Interviewer: The target is the flagellar biosynthesis protein FlgN: MNEFITVIEDLTELFQELIQIEQTKLEAVKKNRITYVEDCMNKEQAAILKLRGLERKRELCQEKLGFEGDTFQVILSKISGEEHIMLKGMFNTLSDHVRLFQEINDSARTMIEINLHKINTAINNSQDGTKKDKKQWGGQL

The starting binder is a nanobody: QLQLVESGGGLVQAGGSMRLSCAASRNIGFYTVGWHRQAPGKQRELVAKIIVTGTSYADSVKGRFTISRDNTKNTVYLQMNSLKVEDTAVYYCAAYSLADSEPYWGQGTQVTVSS

Co-folded model of the target and the binder:
């Protein structure tokens, strides 16, 4: 149980970091700050590696506790008393962070796709051979 | 609300191949996505799942089925090779995230493997 609680706390902290990265990325995209977008994408990739590790730990912790494949709601239905109250609060906080991250990430990906289309169209119409940036801006999540 | 639509099912001969698609109405890159199947008179079983880039498979399909994701199309695929008659089932796509209390399910696509 303590290892599982620690993993849930670590996931919550990681998604708070991811939310901040996505908010910064979205604003950078809106303002055409290409180098800031690239920096956010690098930070995002580092956070994704941490996420893979934590998700694996969460799955292993759930297996050890007899919750293999269970959603948070199913886990809560199997636990009572003070542990139930504590885990419900922790699961709600994590779930809210994940949802907010998903919403901001969707917005940032959409804005990047729009800007890449505009940039690619400008490049295709350009007759001057000068070339500054052609890197893919889209996330690979 | 996330919507999932399966496609690509149909009739195929044993030993053949087929690719199923699960198209999502929005980005599912951070969702756990699974393919489940339900044969007549049997319980629904997980056959493959993908978490970010990690994959896992039921023993009955290892080496024959491959799950993959194209985040630019919000689509998850199930490539099924060396199909057997016992693979005949309705195949369902499911997506789950830590933000959701229950998985989202598609309506299913029929796969029929004839001998």
């Amino acid at each position: 149980m303590n290892e599982f609680i620690t993993v849930i706390e670590d996931l919550t902290e990681l998604f708070q970091e991811l939310i901040q990265i996505e908010q910064t990325k979205l604003e950078a995209v809106k303002k055409n700050r290409i180098t800031y977008v690239e920096d956010c994408m690098n930070k995002e990739q580092a956070a994704i590696l941490k996420l893979r590790g934590l998700e694996r730990k969460r799955e292993l912790c759930q297996e050890k506790l007899g919750f293999e494949g269970d959603t948070f709601q199913v886990i809560l239905s199997k636990i009572s008393g003070e542990e139930h109250i504590m885990l419900k609060g922790m699961f709600n906080t994590l779930s809210d962070h994940v949802r907010l991250f998903q919403e901001i990430n969707d917005s940032a990906r959409t804005m990047i796709e729009i800007n890449l289309h505009k940039i690619n169209t400008a490049i295709n119409n350009s007759q001057d051979g000068t070339k500054k940036d052609k890197k893919q801006w889209g996330g690979q999540l | 609300q996330l919507q999932l639509v399966e496609s690509g099912g149909g009739l195929v001969q044993a030993g053949g191949s087929m690719r199923l698609s699960c198209a999502a109405s929005r980005n599912i890159g951070f969702y756990t996505v699974g393919w489940h199947r339900q044969a007549p008179g049997k319980q629904r079983e997980l056959v493959a799942k993908i978490i970010v880039t990690g994959t896992s498979y039921a023993d009955s399909v290892k080496g024959r089925f491959t799950i993959s994701r194209d985040n630019t199309k919000n689509t998850v695929y199930l490539q099924m090779n060396s199909l057997k008659v016992e693979d005949t089932a309705v195949y369902y796509c499911a997506a789950y995230s830590l933000a959701d209390s229950e998985p989202y399910w598609g309506q299913g696509t029929q796969v029929t493997v004839s001998s």

Where do they meet?

Designer: On a mostly helical face of FlgN, where hydrophobic I48, L51, F72, V98 and F101 lie among polar and charged residues. All three of the nanobody's CDR loops take part, and its numbering is sequential. Every structure and outcome here is computed, and none has been measured.

Interviewer: Does N27→I in CDR1 improve recognition of the target?

Designer: N27 hydrogen-bonds to the target's N105 and D106 and rests against R109. Predicted recognition worsens, so the start remains the running best. The mutant has no reliable placement, perhaps because isoleucine's side chain cannot form those bonds.

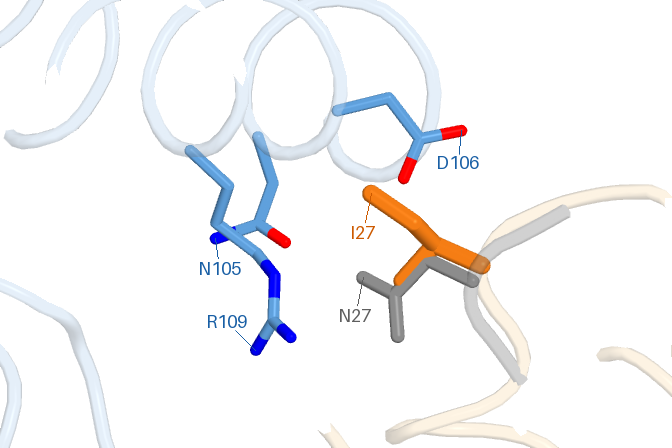
N27→I overlaid on the earlier pose, with the old side chain gray, the new one orange, and target N105, D106 and R109 blue. Throughout, dashed lines are the polar contacts of just the one model drawn; the text follows the consensus of the predictions, so the two can differ.

Interviewer: How does F30→Y, in the same loop, change affinity?

Designer: F30 lies against the target's I48, L51 and F101. The change raises predicted affinity and gives a new running best. Tyrosine keeps the I48 and F101 contacts and hydrogen-bonds to E44. Elsewhere, binder I51 meets target E55, while N27 loses its bond to D106. The hydroxyl probably adds a polar partner without sacrificing the ring.

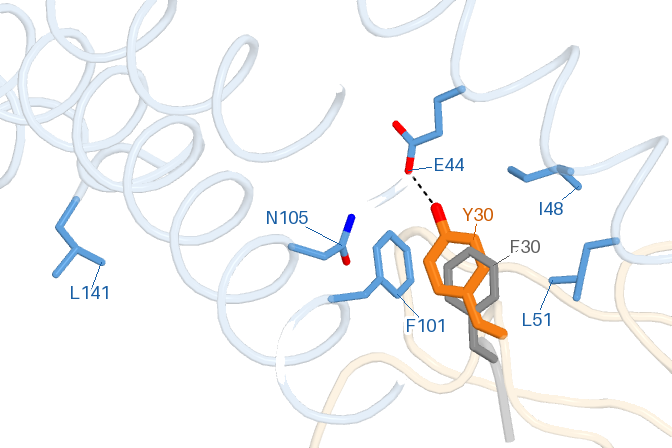
F30→Y with target E44, I48, L51 and F101.

Interviewer: Is the effect of V52→L in CDR2 positive, negative, or null?

Designer: V52 touches the target's I48 and L51. The predicted effect is about null, so valine stays. Leucine touches L51 and R52 instead, while the binder loses its K49 salt bridge to E59 and the contacts of I51 with E55 and L98 with L94. The extra carbon seems only to rearrange the fit.

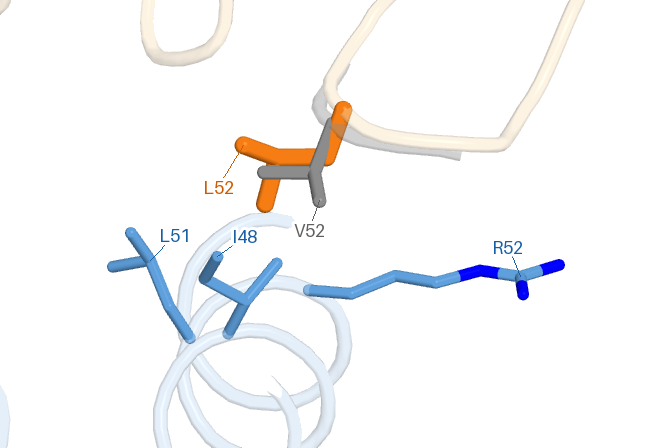
V52→L with target I48, L51 and R52.

Interviewer: Is the CDR3 mutant S101→Q a weaker or stronger partner?

Designer: S101 has a backbone hydrogen bond with target T71. The mutant is predicted to be much weaker. Glutamine only grazes T71 and Q73, and although binder T53 gains contact with R52, Y31 loses Q102 and I51 loses E55. The longer side chain may shift how the nanobody sits.

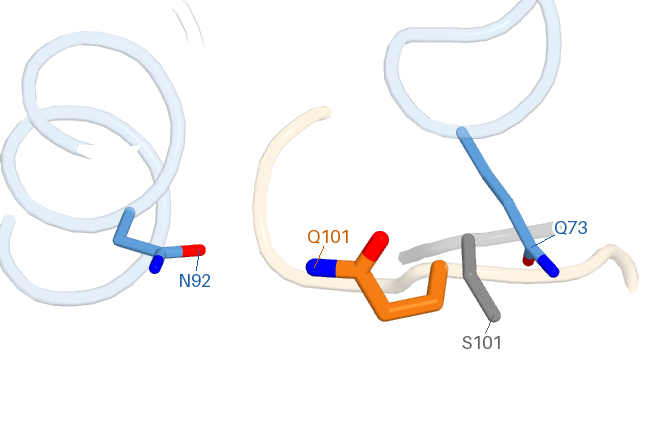
S101→Q with target Q73 and N92.

Interviewer: Is S97→L, also in CDR3, worth synthesizing for tighter binding?

Designer: S97 hydrogen-bonds to target Q102. The mutant is expected to bind far worse, so no. It settles into no dependable pose, plausibly because leucine removes the hydroxyl and puts hydrophobic bulk beside a polar amide.

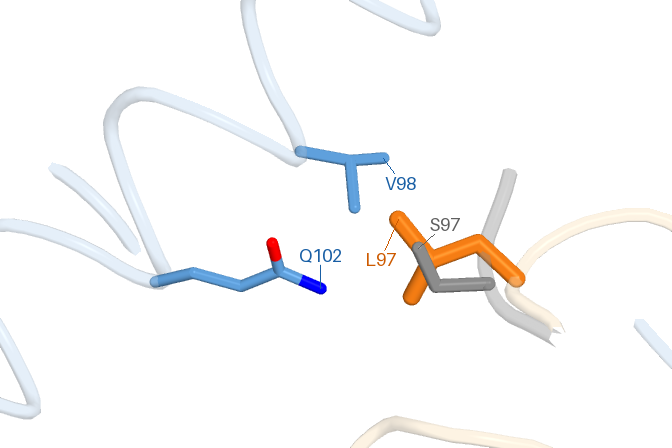
S97→L overlaid on the earlier pose, with target V98 and Q102.

Interviewer: Does L98→M, next door, improve recognition?

Designer: L98 nestles against the target's R58, F72 and L94, with a backbone hydrogen bond to S95. Predicted recognition worsens sharply, and the binding geometry becomes uncertain. Methionine is also hydrophobic, so leucine's branched, less flexible shape may be what matters.

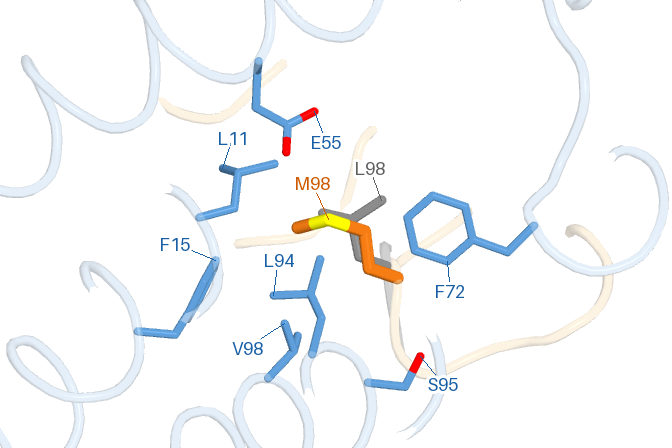
L98→M with target F72, L94, S95 and V98.

Interviewer: How does S97→Q change affinity?

Designer: It replaces the serine bonded to target Q102, and greatly lowers predicted affinity. No trustworthy arrangement emerges. Glutamine can hydrogen-bond, but it is probably too long to do so from here.

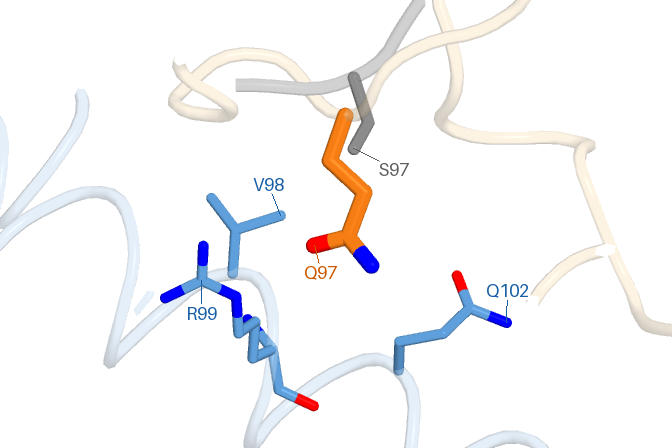
S97→Q with target V98, R99 and Q102.

Interviewer: Is the effect of S97→N positive, negative, or null?

Designer: The same bond to target Q102 is at stake. The computed effect is strongly negative, again without a clear pose. Even the shorter amide is no substitute for serine, which suggests that polarity alone is insufficient.

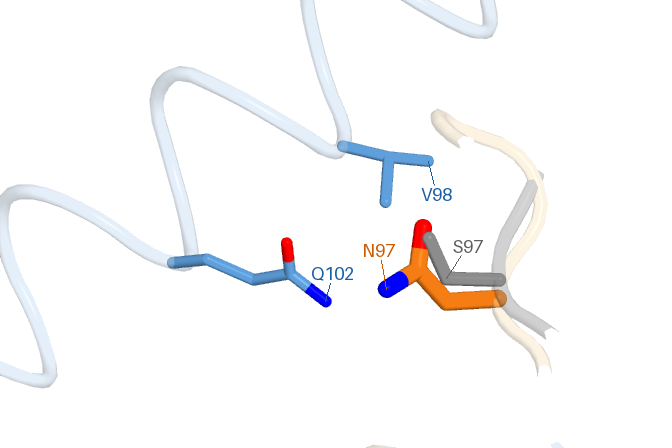
S97→N with target V98 and Q102.

Interviewer: Does Y30→R in CDR1 make a weaker or stronger partner?

Designer: Y30 bonds to the target's E44 and leans on I48 and F101. The mutant appears much weaker in the predictions and cannot be placed with confidence. Arginine could in principle pair with E44, but the hydrophobic patch seems to need the ring that phenylalanine and tyrosine share.

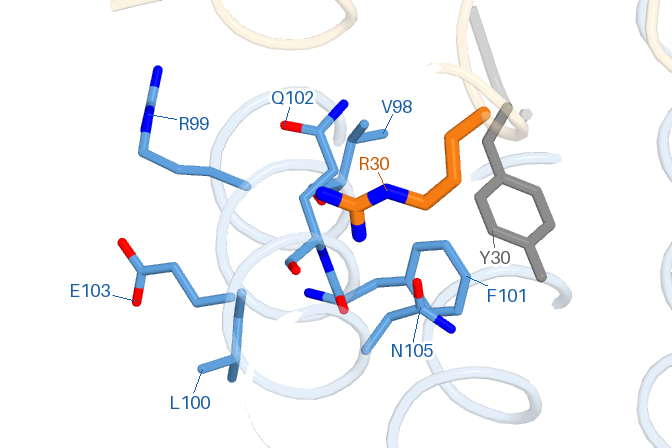
Y30→R overlaid on the earlier pose, with target F101, Q102 and N105.

Interviewer: Is the neighboring Y31→D worth synthesizing?

Designer: Y31 lies against target Q102. Predicted binding is far worse, so no. The pose is unresolved, but a short, charged aspartate likely cannot replace the broad surface of the ring.

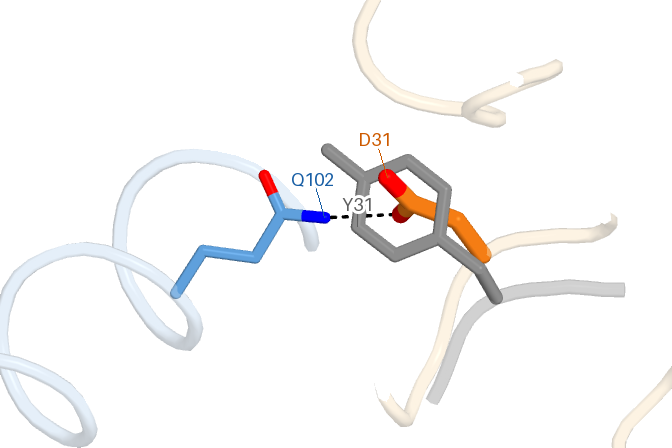
Y31→D with target Q102.

Interviewer: Does Y31→L improve recognition?

Designer: This replaces the same ring on target Q102, and modelled recognition falls steeply, with no convincing placement. Since an uncharged replacement also fares badly, tyrosine's flat shape or its reach may be the requirement.

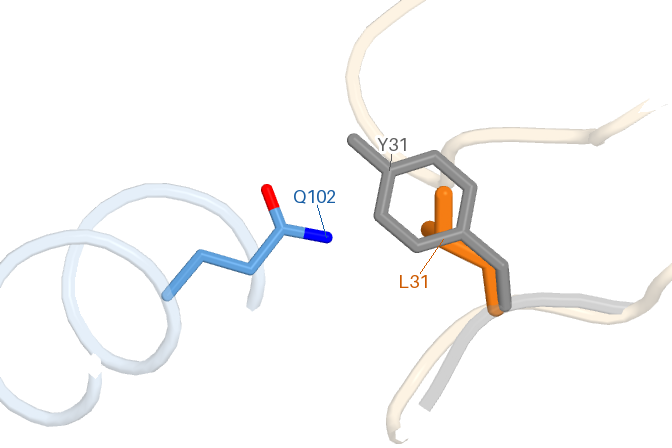
Y31→L overlaid on the earlier pose, with target Q102.

Interviewer: How does I51→D in CDR2 change affinity?

Designer: In the running best, which still carries only F30→Y, I51 touches target E55. Predicted affinity rises greatly, and the change is carried forward. Aspartate's own surroundings don't explain this, since it sits near the like charge of target E59. The binder also loses the K49 salt bridge to E59 and the contacts of Y96 with T71 and L98 with R58. However, binder V52 gains a backbone hydrogen bond to target R52, and both V52 and T53 now rest on E55. A better-seated CDR2 may outweigh the costs.

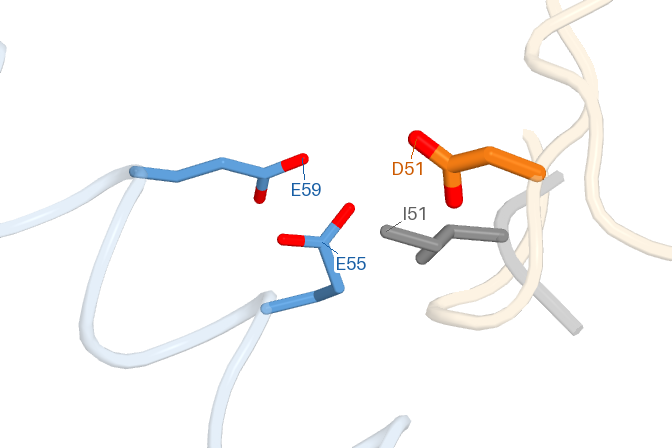
I51→D with target E55 and E59.

Interviewer: Is the effect of N27→D in CDR1 positive, negative, or null?

Designer: N27 now bonds to the target's N105 and touches R109. The predicted effect is negative. Aspartate keeps the R109 contact but forms no salt bridge, and the N105 bond disappears. Together with the isoleucine result, this suggests a preference for the neutral amide, which can donate a hydrogen bond.

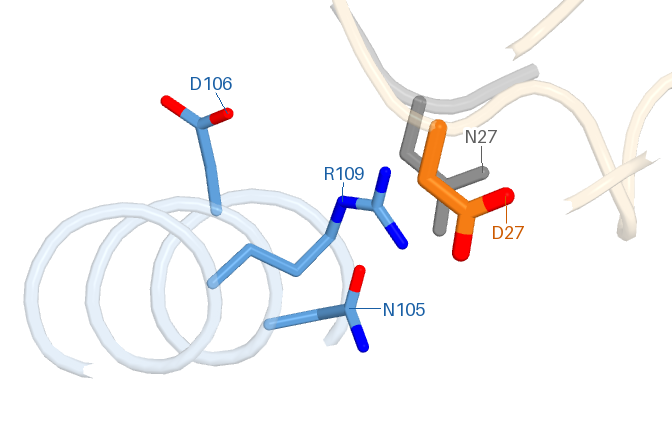
N27→D with target N105, D106 and R109.

Interviewer: Is the CDR3 mutant S97→A a weaker or stronger partner?

Designer: S97 still bonds to target Q102. The mutant is predicted to be far weaker, with no reliable pose. Alanine removes the hydroxyl without adding bulk, so crowding cannot explain every loss here. The likely common thread is serine's well-placed hydrogen bond.

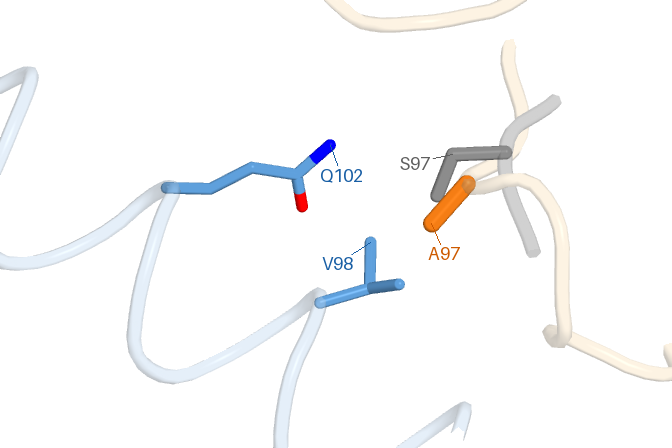
S97→A with target V98 and Q102.

Interviewer: Is V52→W in CDR2 worth making for tighter binding?

Designer: V52 touches the target's L51 and E55 and has that backbone bond to R52. Expected binding is far worse, so no. Tryptophan touches I48, L51 and E55, and binder Y30 gains contact with N105, but the backbone bond goes, as does a salt bridge from binder R26 to target D106. Leucine is tolerated in the earlier background, whereas this much larger ring may push the nanobody out of position.

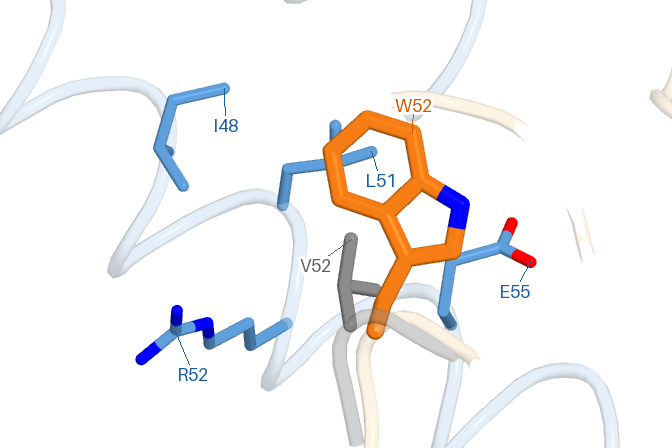
V52→W with target I48, L51, R52 and E55.

Interviewer: Does G29→F in CDR1 improve recognition?

Designer: G29 makes no consistent contact with the target. Predicted recognition improves, and this mutant becomes the running best. Phenylalanine rests on target I48, probably burying hydrophobic surface that glycine cannot reach.

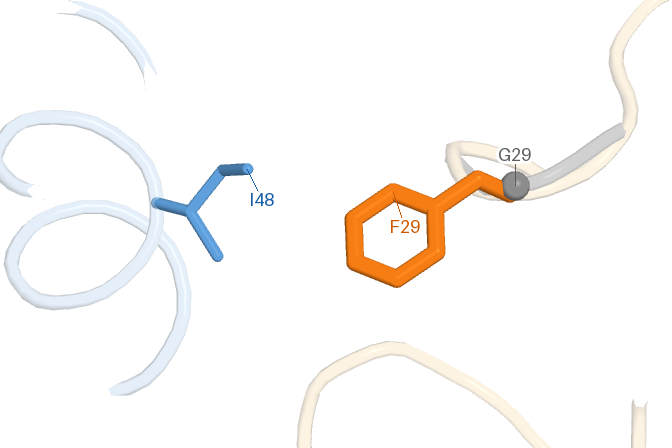
G29→F with target I48.

Interviewer: Which design is best overall?

Designer: G29→F/F30→Y/I51→D, which has a confidently modelled interface and is predicted to bind far better than the start: QLQLVESGGGLVQAGGSMRLSCAASRNIFYYTVGWHRQAPGKQRELVAKIDVTGTSYADSVKGRFTISRDNTKNTVYLQMNSLKVEDTAVYYCAAYSLADSEPYWGQGTQVTVSS

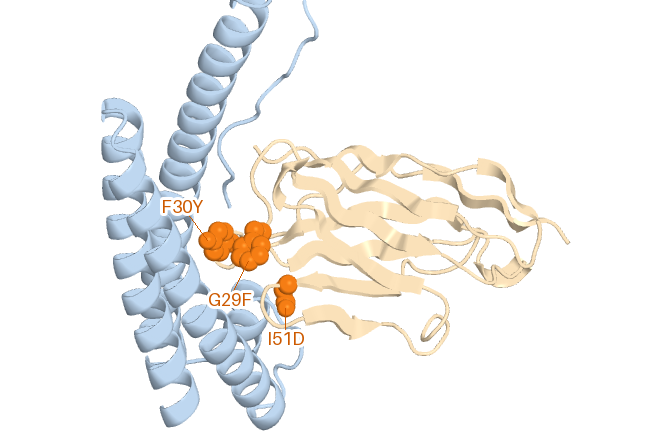
The final complex, with FlgN pale blue, the nanobody pale orange, and the side chains of G29→F/F30→Y/I51→D as orange spheres.

Interviewer: What does this target want from a binder?

Designer: In CDR1, the predictions favor aromatic rings: F29 on the target's I48, Y30 across I48, L51 and F101 with a hydrogen bond to E44, and Y31 against Q102. Beside them, a neutral N27 bonds to target N105, and R26 pairs with D106.

In CDR2, they favor aspartate at 51 despite the nearby target E59, and a modest hydrophobic side chain at 52, where valine touches L51 and allows a backbone bond to R52. In CDR3, they favor serine at 97 for its bond to target Q102, leucine at 98 against F72, and serine over glutamine at 101.

They argue against removing the rings at 30 and 31, replacing N27 or S97, or putting a bulky ring at 52. Even a mild-looking swap such as L98→M is best avoided, because this surface appears to select for shape as well as chemistry.